Mutating an antibody Fv against a bacterial protein-tyrosine-phosphatase

The methionine that begins the target chain lay within the modelled binding site on this bacterial protein-tyrosine-phosphatase, among strands, loops and the end of the last helix. All structures and outcomes here were computed, and none was measured at the bench.

Target sequence: MIQVLFVCLGNICRSPMAEGIFQALLQAQKLHTVMSCDSAGTANYHPGMAPDHRTLKVLKSRGIHTAHRARQVLHSDFQTFDFMVAMDDSNHQHLQRMFQSANNPLSQIVRMIDFISPADNPQAHREIPDPYYGDLNDFEEVFALLSPGCQALLTHIQNPR

Starting Fv: VH: EVQLQQSGAEIVRSGASVKLSCAASGFTITDYFMHWVKQRPEQGLEWIGWIEPESGDTAYAPKFQGKATMTADTSSNTAYLQLSRLTSEDTAVYFCNGRPPRPPPELIRYWGQGTTLTVSS VL: DVLMTQTPLSLPVSLGDQASISCRSSQSVNNLILKRNLEWYLQKPGQSPKLLIYKVSLRASGVPDRFSGSGSGTDFTLKISRVEAEDLGVYYCFQLGPDGFTFGGGTKLEIK

This is the structural model for those sequences.
Amino acid sequence: MIQVLFVCLGNICRSPMAEGIFQALLQAQKLHTVMSCDSAGTANYHPGMAPDHRTLKVLKSRGIHTAHRARQVLHSDFQTFDFMVAMDDSNHQHLQRMFQSANNPLSQIVRMIDFISPADNPQAHREIPDPYYGDLNDFEEVFALLSPGCQALLTHIQNPR
Amino acid sequence: EVQLQQSGAEIVRSGASVKLSCAASGFTITDYFMHWVKQRPEQGLEWIGWIEPESGDTAYAPKFQGKATMTADTSSNTAYLQLSRLTSEDTAVYFCNGRPPRPPPELIRYWGQGTTLTVSS
Amino acid sequence: DVLMTQTPLSLPVSLGDQASISCRSSQSVNNLILKRNLEWYLQKPGQSPKLLIYKVSLRASGVPDRFSGSGSGTDFTLKISRVEAEDLGVYYCFQLGPDGFTFGGGTKLEIK
């Protein structure tokens, strides 16, 4: 099974949204028997908490439901997940440091923004913005980035370069 | 204690149908993919398909499309394989296999003991 | 339709020998699902298959370290560094692809 871990800071906003989107793509294409995904945070701010209610609202409006509970990235995740997908540069740097100390890591660390074409990123974001201090529109903007990003990641896994 | 208990041996006439069962104990089949595998006498293993009991979704190998029908009863925690229009080619041992959908990858894949089906003329 | 070609069909060995079993996929190998979703099973007479290796090279719980898996492109290999009597039986590779799952034809590991 190919396993994908979406990673942000707190694991309540961006990474659970990406997980929900990706899981829905897998189920729609009947790939959920050969791939799975999860999400985690670089920090341990919200252990055991459900995703932010605005993340849940955005996902629910597309028929996506999740039972995810926030957790921190573990060193053992580097032996489990084939891909670790960072939402921003801080997440990416944190994962790279953990990779250096992980025992026999198999994970490839990538950035979500690198899977989003210029056409789907008209504001030229350099990373997935953190919507935590924003409103529902900020969460909708994150969804608009993550949706094509998750599709491009899934396409990449099936035809890597 | 985790177990997949399959139904007993079957002898069925050519042209008929049969329904084989795979009852789970020690785990809930709605948390798993349930697979079916065929093995003809002194031959290799063939994958038939999978069912996701929670959603009812299925996928079949092309060879078994129209031959096999997989169902699940979540209230009895049991997966079923129905085989139609039986021929001598359907004489085989049939295994069920439970596979977890999510990490961790060290989870044991559960196998039933197999059911022997004999198709008589 | 994916074909998994497994060689040899029969592998006679003496106890303590090294054994090597090959499996080749007929499908294009650009797909990471196909490249990484490869398992190895051992089936002893009258028994269900037992998982040995998953994700090409990872040993299942309780599998001795004399078993190792590797793969490159369409080609996958199971090696046994020192064959023991409990290792005798039929070995199968199993590829889990987006379009379906496929067993190899099997390799019988038996005493010379």
């Amino acid at each position: 099974m190919i396993q994908v871990l979406f990673v942000c800071l707190g694991n309540i906003c961006r990474s659970p949204m990406a997980e929900g989107i990706f899981q829905a793509l897998l189920q729609a294409q009947k790939l959920h028997t050969v791939m799975s995904c999860d999400s985690a945070g670089t920090a341990n701010y919200h252990p055991g908490m459900a995703p932010d209610h605005r993340t849940l609202k955005v996902l629910k409006s597309r028929g996506i439901h999740t039972a995810h509970r926030a957790r921190q990235v573990l060193h053992s995740d580097f032996q489990t997940f084939d891909f670790m997908v960072a939402m921003d540069d801080s997440n990416h740097q944190h994962l790279q440091r953990m990779f250096q100390s992980a025992n026999n890591p198999l994970s490839q660390i990538v950035r979500m923004i690198d899977f989003i074409s210029p056409a789907d990123n008209p504001q030229a974001h350099r990373e997935i913005p953190d919507p935590y201090y924003g409103d529902l529109n900020d969460f909708e903007e994150v969804f608009a980035l993550l949706s094509p990003g998750c599709q491009a990641l899934l396409t990449h896994i099936q035809n890597p370069r | 204690e985790v177990q997949l208990q399959q139904s007993g041996a079957e002898i069925v006439r050519s042209g008929a149908s049969v329904k084989l069962s795979c009852a789970a104990s020690g785990f809930t089949i709605t948390d798993y993919f349930m697979h079916w595998v065929k093995q003809r006498p002194e031959q290799g293993l063939e994958w038939i398909g999978w069912i996701e009991p929670e959603s009812g979704d299925t996928a079949y190998a092309p060879k078994f499309q129209g031959k096999a029908t997989m169902t699940a009863d979540t209230s009895s925690n049991t997966a079923y394989l129905q085989l139609s229009r039986l021929t001598s080619e359907d004489t085989a041992v049939y295994f069920c296999n439970g596979r977890p959908p999510r990490p961790p990858p060290e989870l044991i894949r559960y196998w039933g003991q197999g059911t022997t089906l004999t198709v008589s003329s | 339709d994916v074909l998994m070609t497994q060689t040899p069909l029969s592998l006679p060995v003496s106890l303590g020998d090294q054994a090597s079993i090959s499996c080749r996929s007929s499908q294009s190998v650009n797909n990471l699902i196909l490249k990484r979703n490869l398992e190895w099973y051992l089936q002893k007479p009258g028994q269900s298959p037992k998982l040995l290796i998953y994700k090409v090279s990872l040993r299942a719980s309780g599998v001795p370290d004399r078993f190792s898996g590797s793969g490159s492109g369409t080609d996958f290999t199971l090696k046994i560094s020192r064959v023991e009597a409990e290792d005798l039986g039929v070995y199968y590779c199993f590829q889990l692809g987006p379009d379906g799952f496929t067993f190899g034809g099997g390799t019988k590991l038996e005493i010379k």

Numbering runs sequentially along each chain. Residues marked heavy or light belong to the antibody. Each mutant was built on and compared with the baseline, the best design up to that point.

1. Light Lys55Asn and light Leu58Asp were combined in CDR-L2. Lys55 had formed a salt bridge with target Asp82 and a hydrogen bond to the backbone of target Thr80, while Leu58 only grazed target Leu106. The pair was predicted to be very harmful. No reliable pose emerged. Losing the salt bridge and adding negative charge near an acidic target residue could both have contributed.

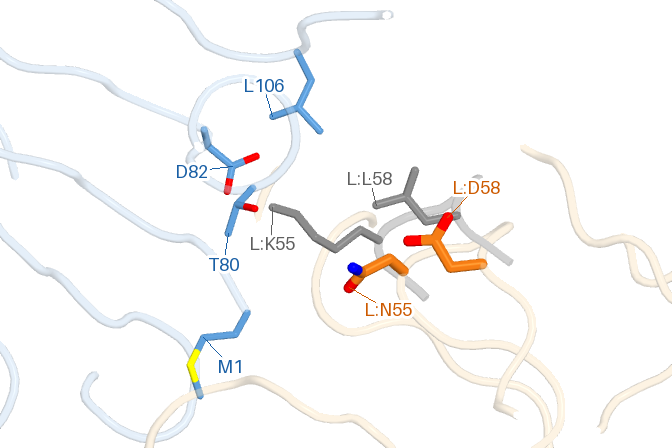
Light Lys55Asn and Leu58Asp near target Thr80, Asp82 and Leu106, with old side chains in gray, new ones in orange and target residues in blue. Each close-up shows one of several predicted models, with close polar atoms joined by dashes; the text follows the consensus of the predictions, so the two can differ.

2. Light Ile33Trp enlarged a CDR-L1 side chain that had rested against target Ile2, Val34, Met35 and Gln158. This was predicted to weaken binding sharply, and the complex could not be modelled with confidence. The largely hydrophobic recess probably suited the shape of isoleucine and had too little room for an indole.

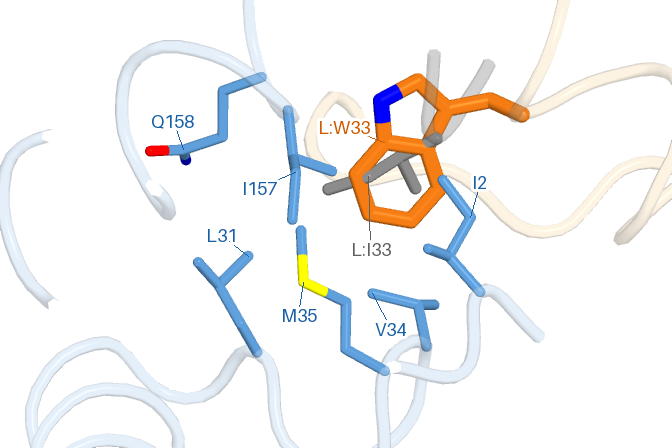
Light Ile33Trp among target Ile2, Val34, Met35 and Gln158.

3. Heavy Phe33Ile, in CDR-H1, replaced a ring that had packed against target His32 and Thr33. The mutation was predicted to be helpful and became part of the baseline. Isoleucine retained only the contact with target Thr33, but heavy Trp50 now packed against target Lys30. The smaller side chain may have let the neighbouring CDR-H2 settle closer to this target loop.

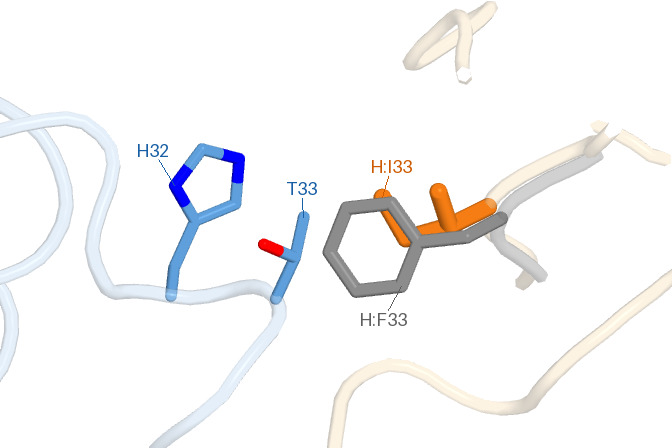
Heavy Phe33Ile beside target His32 and Thr33.

4. Light Leu96Arg put a charge in CDR-L3, where leucine had brushed target Val34. It was predicted to weaken binding. Arginine only skimmed target Met1, Thr33 and Val34, finding no acidic partner. Light Asn30 gained hydrogen bonds to the backbone of target Ile157 and Gln158, and light Leu32 reached target Ile2. However, light Leu32 lost its backbone bond to target Ile157, light Asn31 left target Gln158, and heavy Ile33 left target Thr33. The long, charged side chain seemed to displace the surrounding loops.

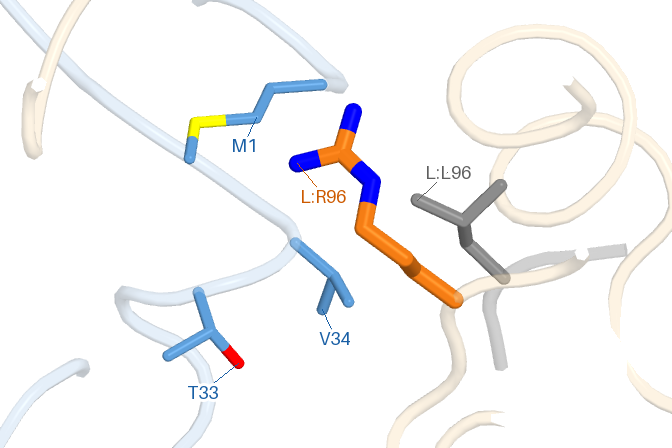
Light Leu96Arg near target Met1, Thr33 and Val34.

5. Heavy Pro103Phe in CDR-H3 was paired with light Lys55Gln. The proline had packed on target Gln3 and Ser36, and the lysine had bonded to target Gln3, Asp82 and the Thr80 backbone. Predicted binding was far weaker, with no dependable pose. As in mutant 1, removing the charge opposite target Asp82 was a plausible cause, although a bulky ring against the target's strands could also have been responsible.

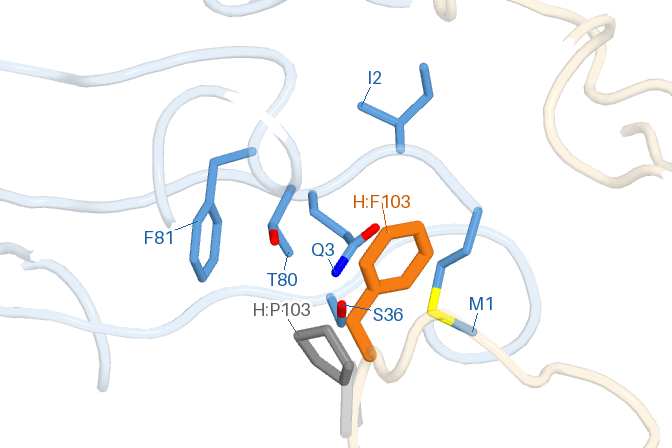
Heavy Pro103Phe, laid onto the baseline pose, near target Gln3, Ser36 and Phe81.

6. Light Leu32Tyr and light Ile33Phe made adjacent CDR-L1 residues aromatic. Leu32 had packed against target Phe83, Ile157 and Pro160, with a backbone hydrogen bond to Ile157, while Ile33 lay against target Val34, Met35 and Gln158. Together they were predicted to be severely harmful. Tyr32 lost the leucine's contacts and barely reached target Ile2, whereas Phe33 packed on target Ile2, Val34 and Met35. Light Asn31 came off target Gln158, and heavy Arg102 lost its salt bridge to target Glu19. The rings together may have pushed the loop away from the end of the last helix.

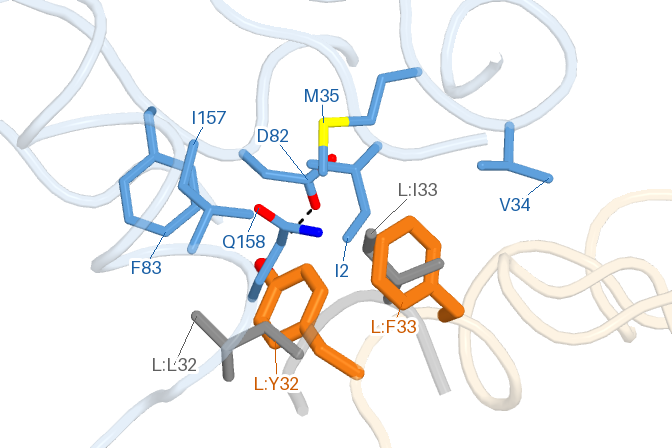
Light Leu32Tyr and Ile33Phe among target Ile2, Val34, Met35, Phe83 and Ile157.

7. Light Ile33Ser put a small polar residue where isoleucine had packed against target Val34, Met35 and Gln158. It was predicted to weaken binding greatly and gave no trustworthy pose. Serine presumably left the hydrophobic recess unfilled. Taken with the tryptophan result, this suggested that the position needed a nonpolar side chain of closely matched size.

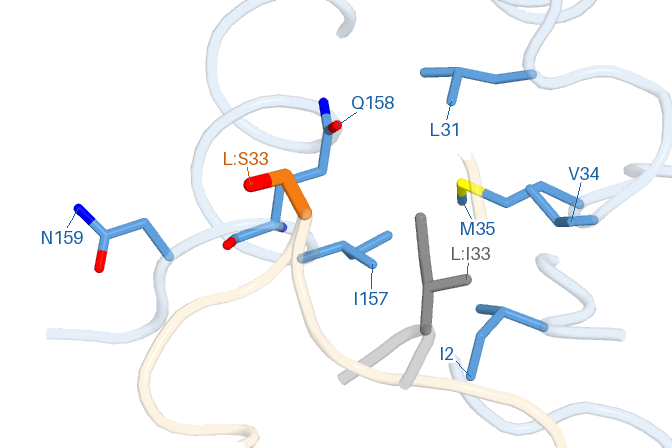
Light Ile33Ser, laid onto the baseline pose, near target Val34, Met35 and Gln158.

8. Heavy Pro103Leu came with light Leu96Ile. Pro103 had sat on target Gln3 and Ser36, and Leu96 had been at the fringe of target Val34. The combination was predicted to be harmful. Ile96 packed more fully on target Val34, but Leu103 traded the proline's contacts for target Met1, and light Ile33 lost target Gln158. Proline's compact ring may have held CDR-H3 against the strands, though the two mutations were not tested separately.

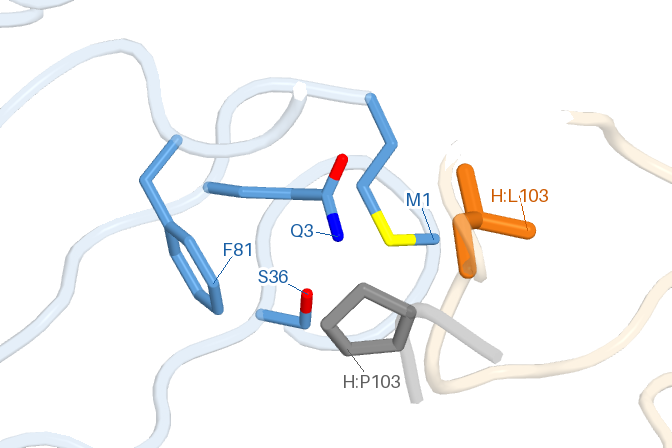
Heavy Pro103Leu near target Met1, Gln3 and Ser36.

9. Heavy Pro101Gln and light Pro98His each removed a CDR3 proline. Pro101 had lightly touched target Met1, His32, Met35 and Ser36, and Pro98 had done the same with target Leu31, Val34 and Gln158. This mutant was predicted to be very harmful. Gln101 remained peripheral, while His98 packed on target Leu31 and bonded to the target Gln29 backbone. Heavy Pro103 and light Lys55 also gained contacts. Yet heavy Trp50 and Thr58 both lost target Lys30, and light Ile33 lost target Gln158. The histidine may have made its contacts at the expense of CDR-H2's hold on the same target loop.

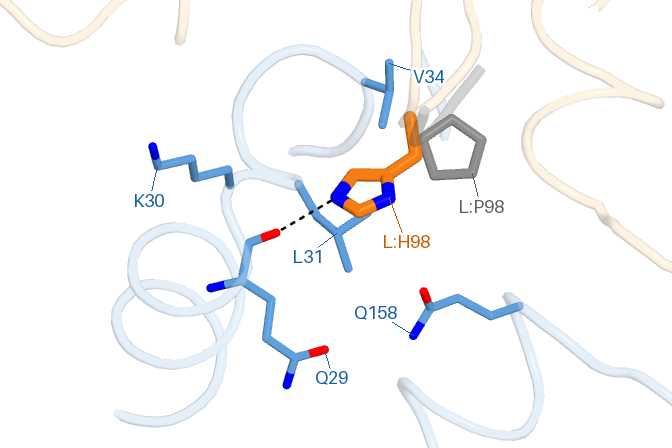
Light Pro98His beside target Gln29, Lys30 and Leu31.

10. Light Asn31Ser in CDR-L1 was combined with light Leu58Asn. Asn31 had packed against target Gln158, and Leu58 had just reached target Gln79 and Leu106. The pair was predicted to weaken binding. Ser31 only brushed target Ile157, Gln158 and Pro160, Asn58 made no lasting contact, and light Ile33 slipped off target Gln158. Serine was perhaps too short to support the loop against the helix end.

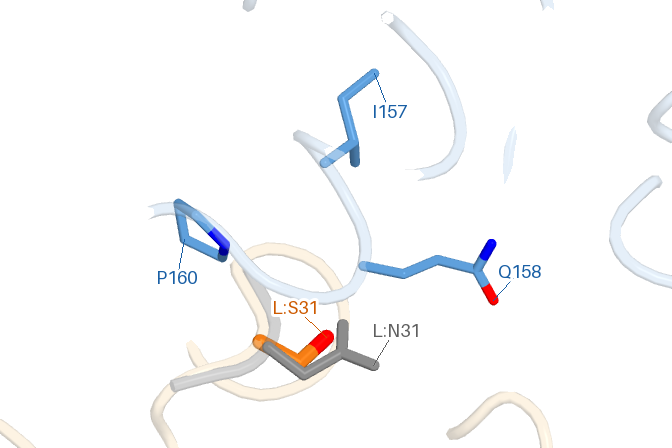
Light Asn31Ser near target Ile157, Gln158 and Pro160.

11. Light Asn31Gly and light Leu96Val shortened the side chains that had leaned on target Gln158 and grazed target Val34, respectively. The effect was predicted to be strongly harmful, and no pose could be assigned confidently. Glycine would remove the packing and make CDR-L1 more flexible, but valine's share of the loss was unknown.

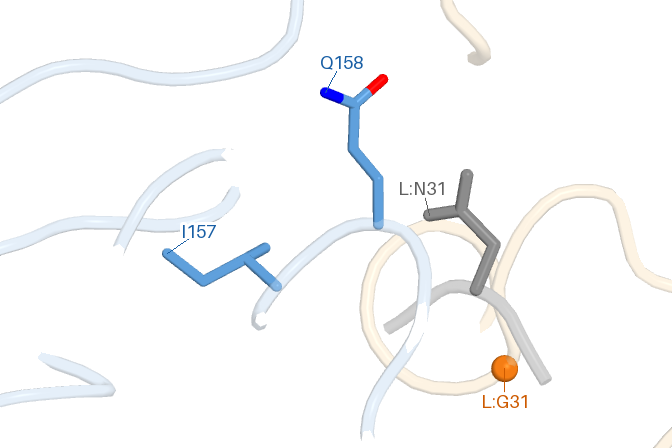
Light Asn31Gly, laid onto the baseline pose, near target Ile157 and Gln158.

12. Heavy Glu52Asp in CDR-H2 was paired with heavy Leu107Ala in CDR-H3. Glu52 had hydrogen-bonded to target His32, while Leu107 had no persistent target contact. These mutations were predicted to strengthen binding, and both entered the baseline. Asp52 kept the hydrogen bond, and Ala107 stayed clear of the target. Heavy Asp57 gained packing against target Lys30, while light Leu32 lost target Pro160. The shorter acid may have drawn CDR-H2 closer, although an indirect effect of the alanine was also possible.

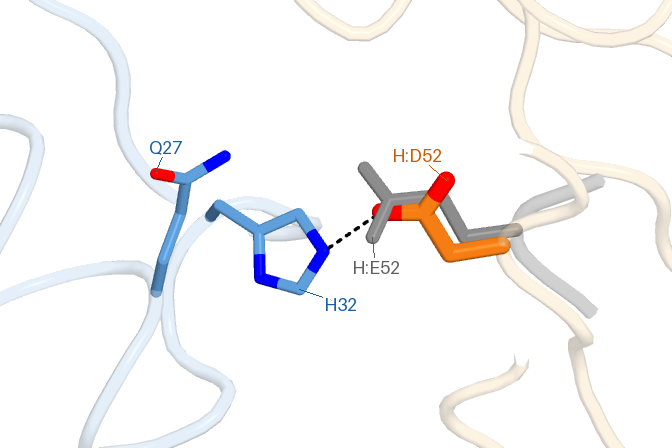
Heavy Glu52Asp near target Gln27 and His32.

13. Light Asn30Gly removed a CDR-L1 side chain that had packed on target Pro160. On its own, it was predicted to be harmful. Glycine made only glancing contact with target Gln158, Asn159 and Pro160, though light Phe101 gained packing on target Thr33. Lost contact with the target's C-terminal tail and a looser loop were likely explanations.

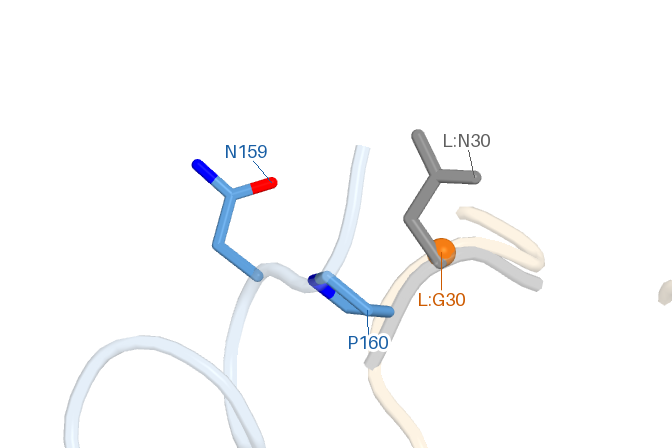
Light Asn30Gly beside target Asn159 and Pro160.

14. Light Asn31Ser was tried with light Asp99Gly in CDR-L3. Asn31 had again been resting on target Gln158, and Asp99 had no stable target partner. Binding was predicted to weaken. Ser31 merely skimmed target Ile157, Gln158 and Pro160, and Gly99 stayed out of contact. Light Phe101 gained target Thr33, but light Ile33 lost target Gln158 and heavy Pro103 lost target Gln3. The resemblance to mutant 10 pointed toward the serine, without isolating it.

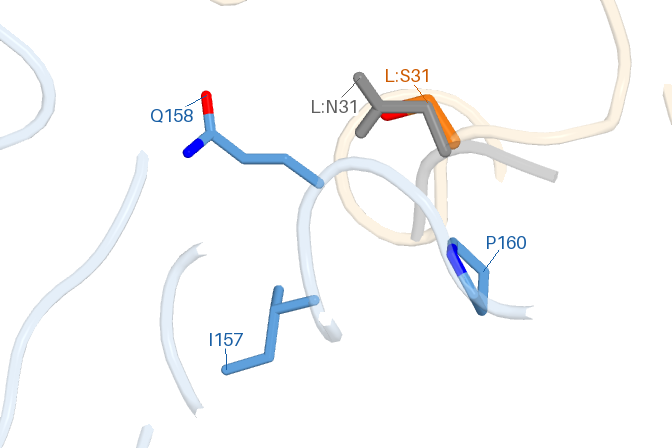
Light Asn31Ser near target Ile157, Gln158 and Pro160.

15. Heavy Pro101Lys and heavy Pro104Gln replaced prolines on either side of the CDR-H3 tip. Pro101 had grazed target Met1, His32 and Ser36, and Pro104 had made no consistent contact. The pair was predicted to be helpful and was carried into the baseline. The new residues touched little, with Lys101 brushing target Ser36 and Gln104 brushing target Gln3 and Thr80. Between them, however, heavy Arg102 gained a salt bridge to target Asp38, and heavy Pro103 packed on target Ser36 and Cys37. Relaxing the backbone probably let the tip fit the strand more closely. Neither mutation could be credited alone.

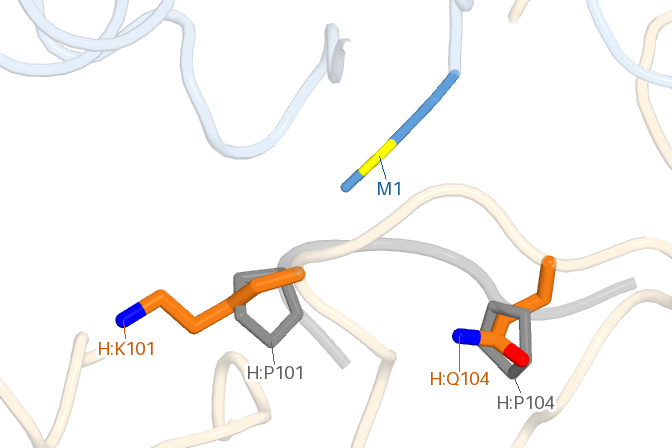
Heavy Pro101Lys and Pro104Gln, shown with target Met1.

16. Light Leu32Phe enlarged the residue that had packed on target Phe83, Ile157 and Pro160 in the current baseline and bonded to the Ile157 backbone. It was predicted to be harmless but no improvement, so the baseline kept leucine. Phenylalanine preserved those contacts and added target Ile2 and Asp82. Light Asn31 gained a hydrogen bond to the target Gln158 backbone, and light Ile33 and Asn37 packed on target Ile2. The contacts did not explain the lack of benefit. Since a ring fitted here, the loss in mutant 6 more likely came from the tyrosine hydroxyl, light Phe33 or the combination.

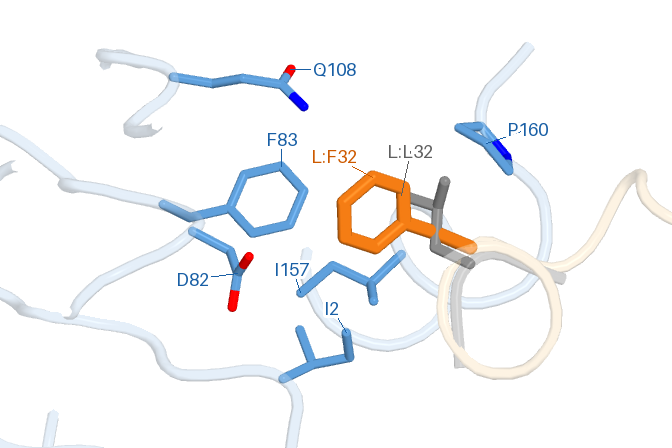
Light Leu32Phe among target Ile2, Asp82, Phe83, Ile157 and Pro160.

Mutant 15 was the best design overall, with a confidently modelled interface and far stronger predicted binding than the start. It carried heavy Phe33Ile, Glu52Asp, Pro101Lys, Pro104Gln and Leu107Ala, with an unchanged light chain.

Final Fv: VH: EVQLQQSGAEIVRSGASVKLSCAASGFTITDYIMHWVKQRPEQGLEWIGWIDPESGDTAYAPKFQGKATMTADTSSNTAYLQLSRLTSEDTAVYFCNGRPKRPQPEAIRYWGQGTTLTVSS VL: DVLMTQTPLSLPVSLGDQASISCRSSQSVNNLILKRNLEWYLQKPGQSPKLLIYKVSLRASGVPDRFSGSGSGTDFTLKISRVEAEDLGVYYCFQLGPDGFTFGGGTKLEIK

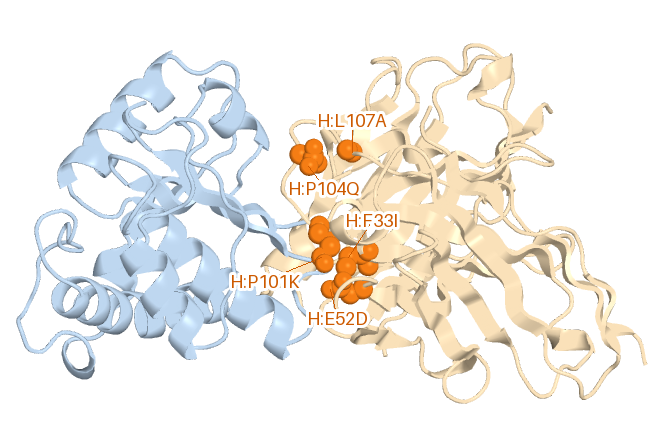
The final complex, with the target in pale blue, the Fv in pale orange and side chains that differ from the start as orange spheres.

The predictions favored a close hydrophobic fit from CDR-L1: isoleucine at light 33 against target Val34 and Met35, and leucine or phenylalanine at light 32 against target Phe83, Ile157 and Pro160. Asparagines at light 30 and 31 appeared to support this fit. The modelled interface also placed positive charges opposite the target's acids, with light Arg36 and Lys55 at target Asp82, and heavy Arg102 at target Glu19 and Asp38. Light Asn37 bonded to the backbone of target Met1 and Val34.

On the heavy chain, the predictions favored isoleucine over phenylalanine at 33, a short acid at 52 facing target His32, and Trp50, Asp57 and Thr58 close to target Lys30. They also favored keeping heavy Pro103 while replacing the prolines at 101 and 104. They argued against a much larger or a small polar residue at light 33, arginine at light 96 and glycine at light 30. On the weaker evidence of paired mutations, they also disfavored neutralizing light Lys55, shortening light Asn31, enlarging heavy Pro103 and putting histidine at light 98.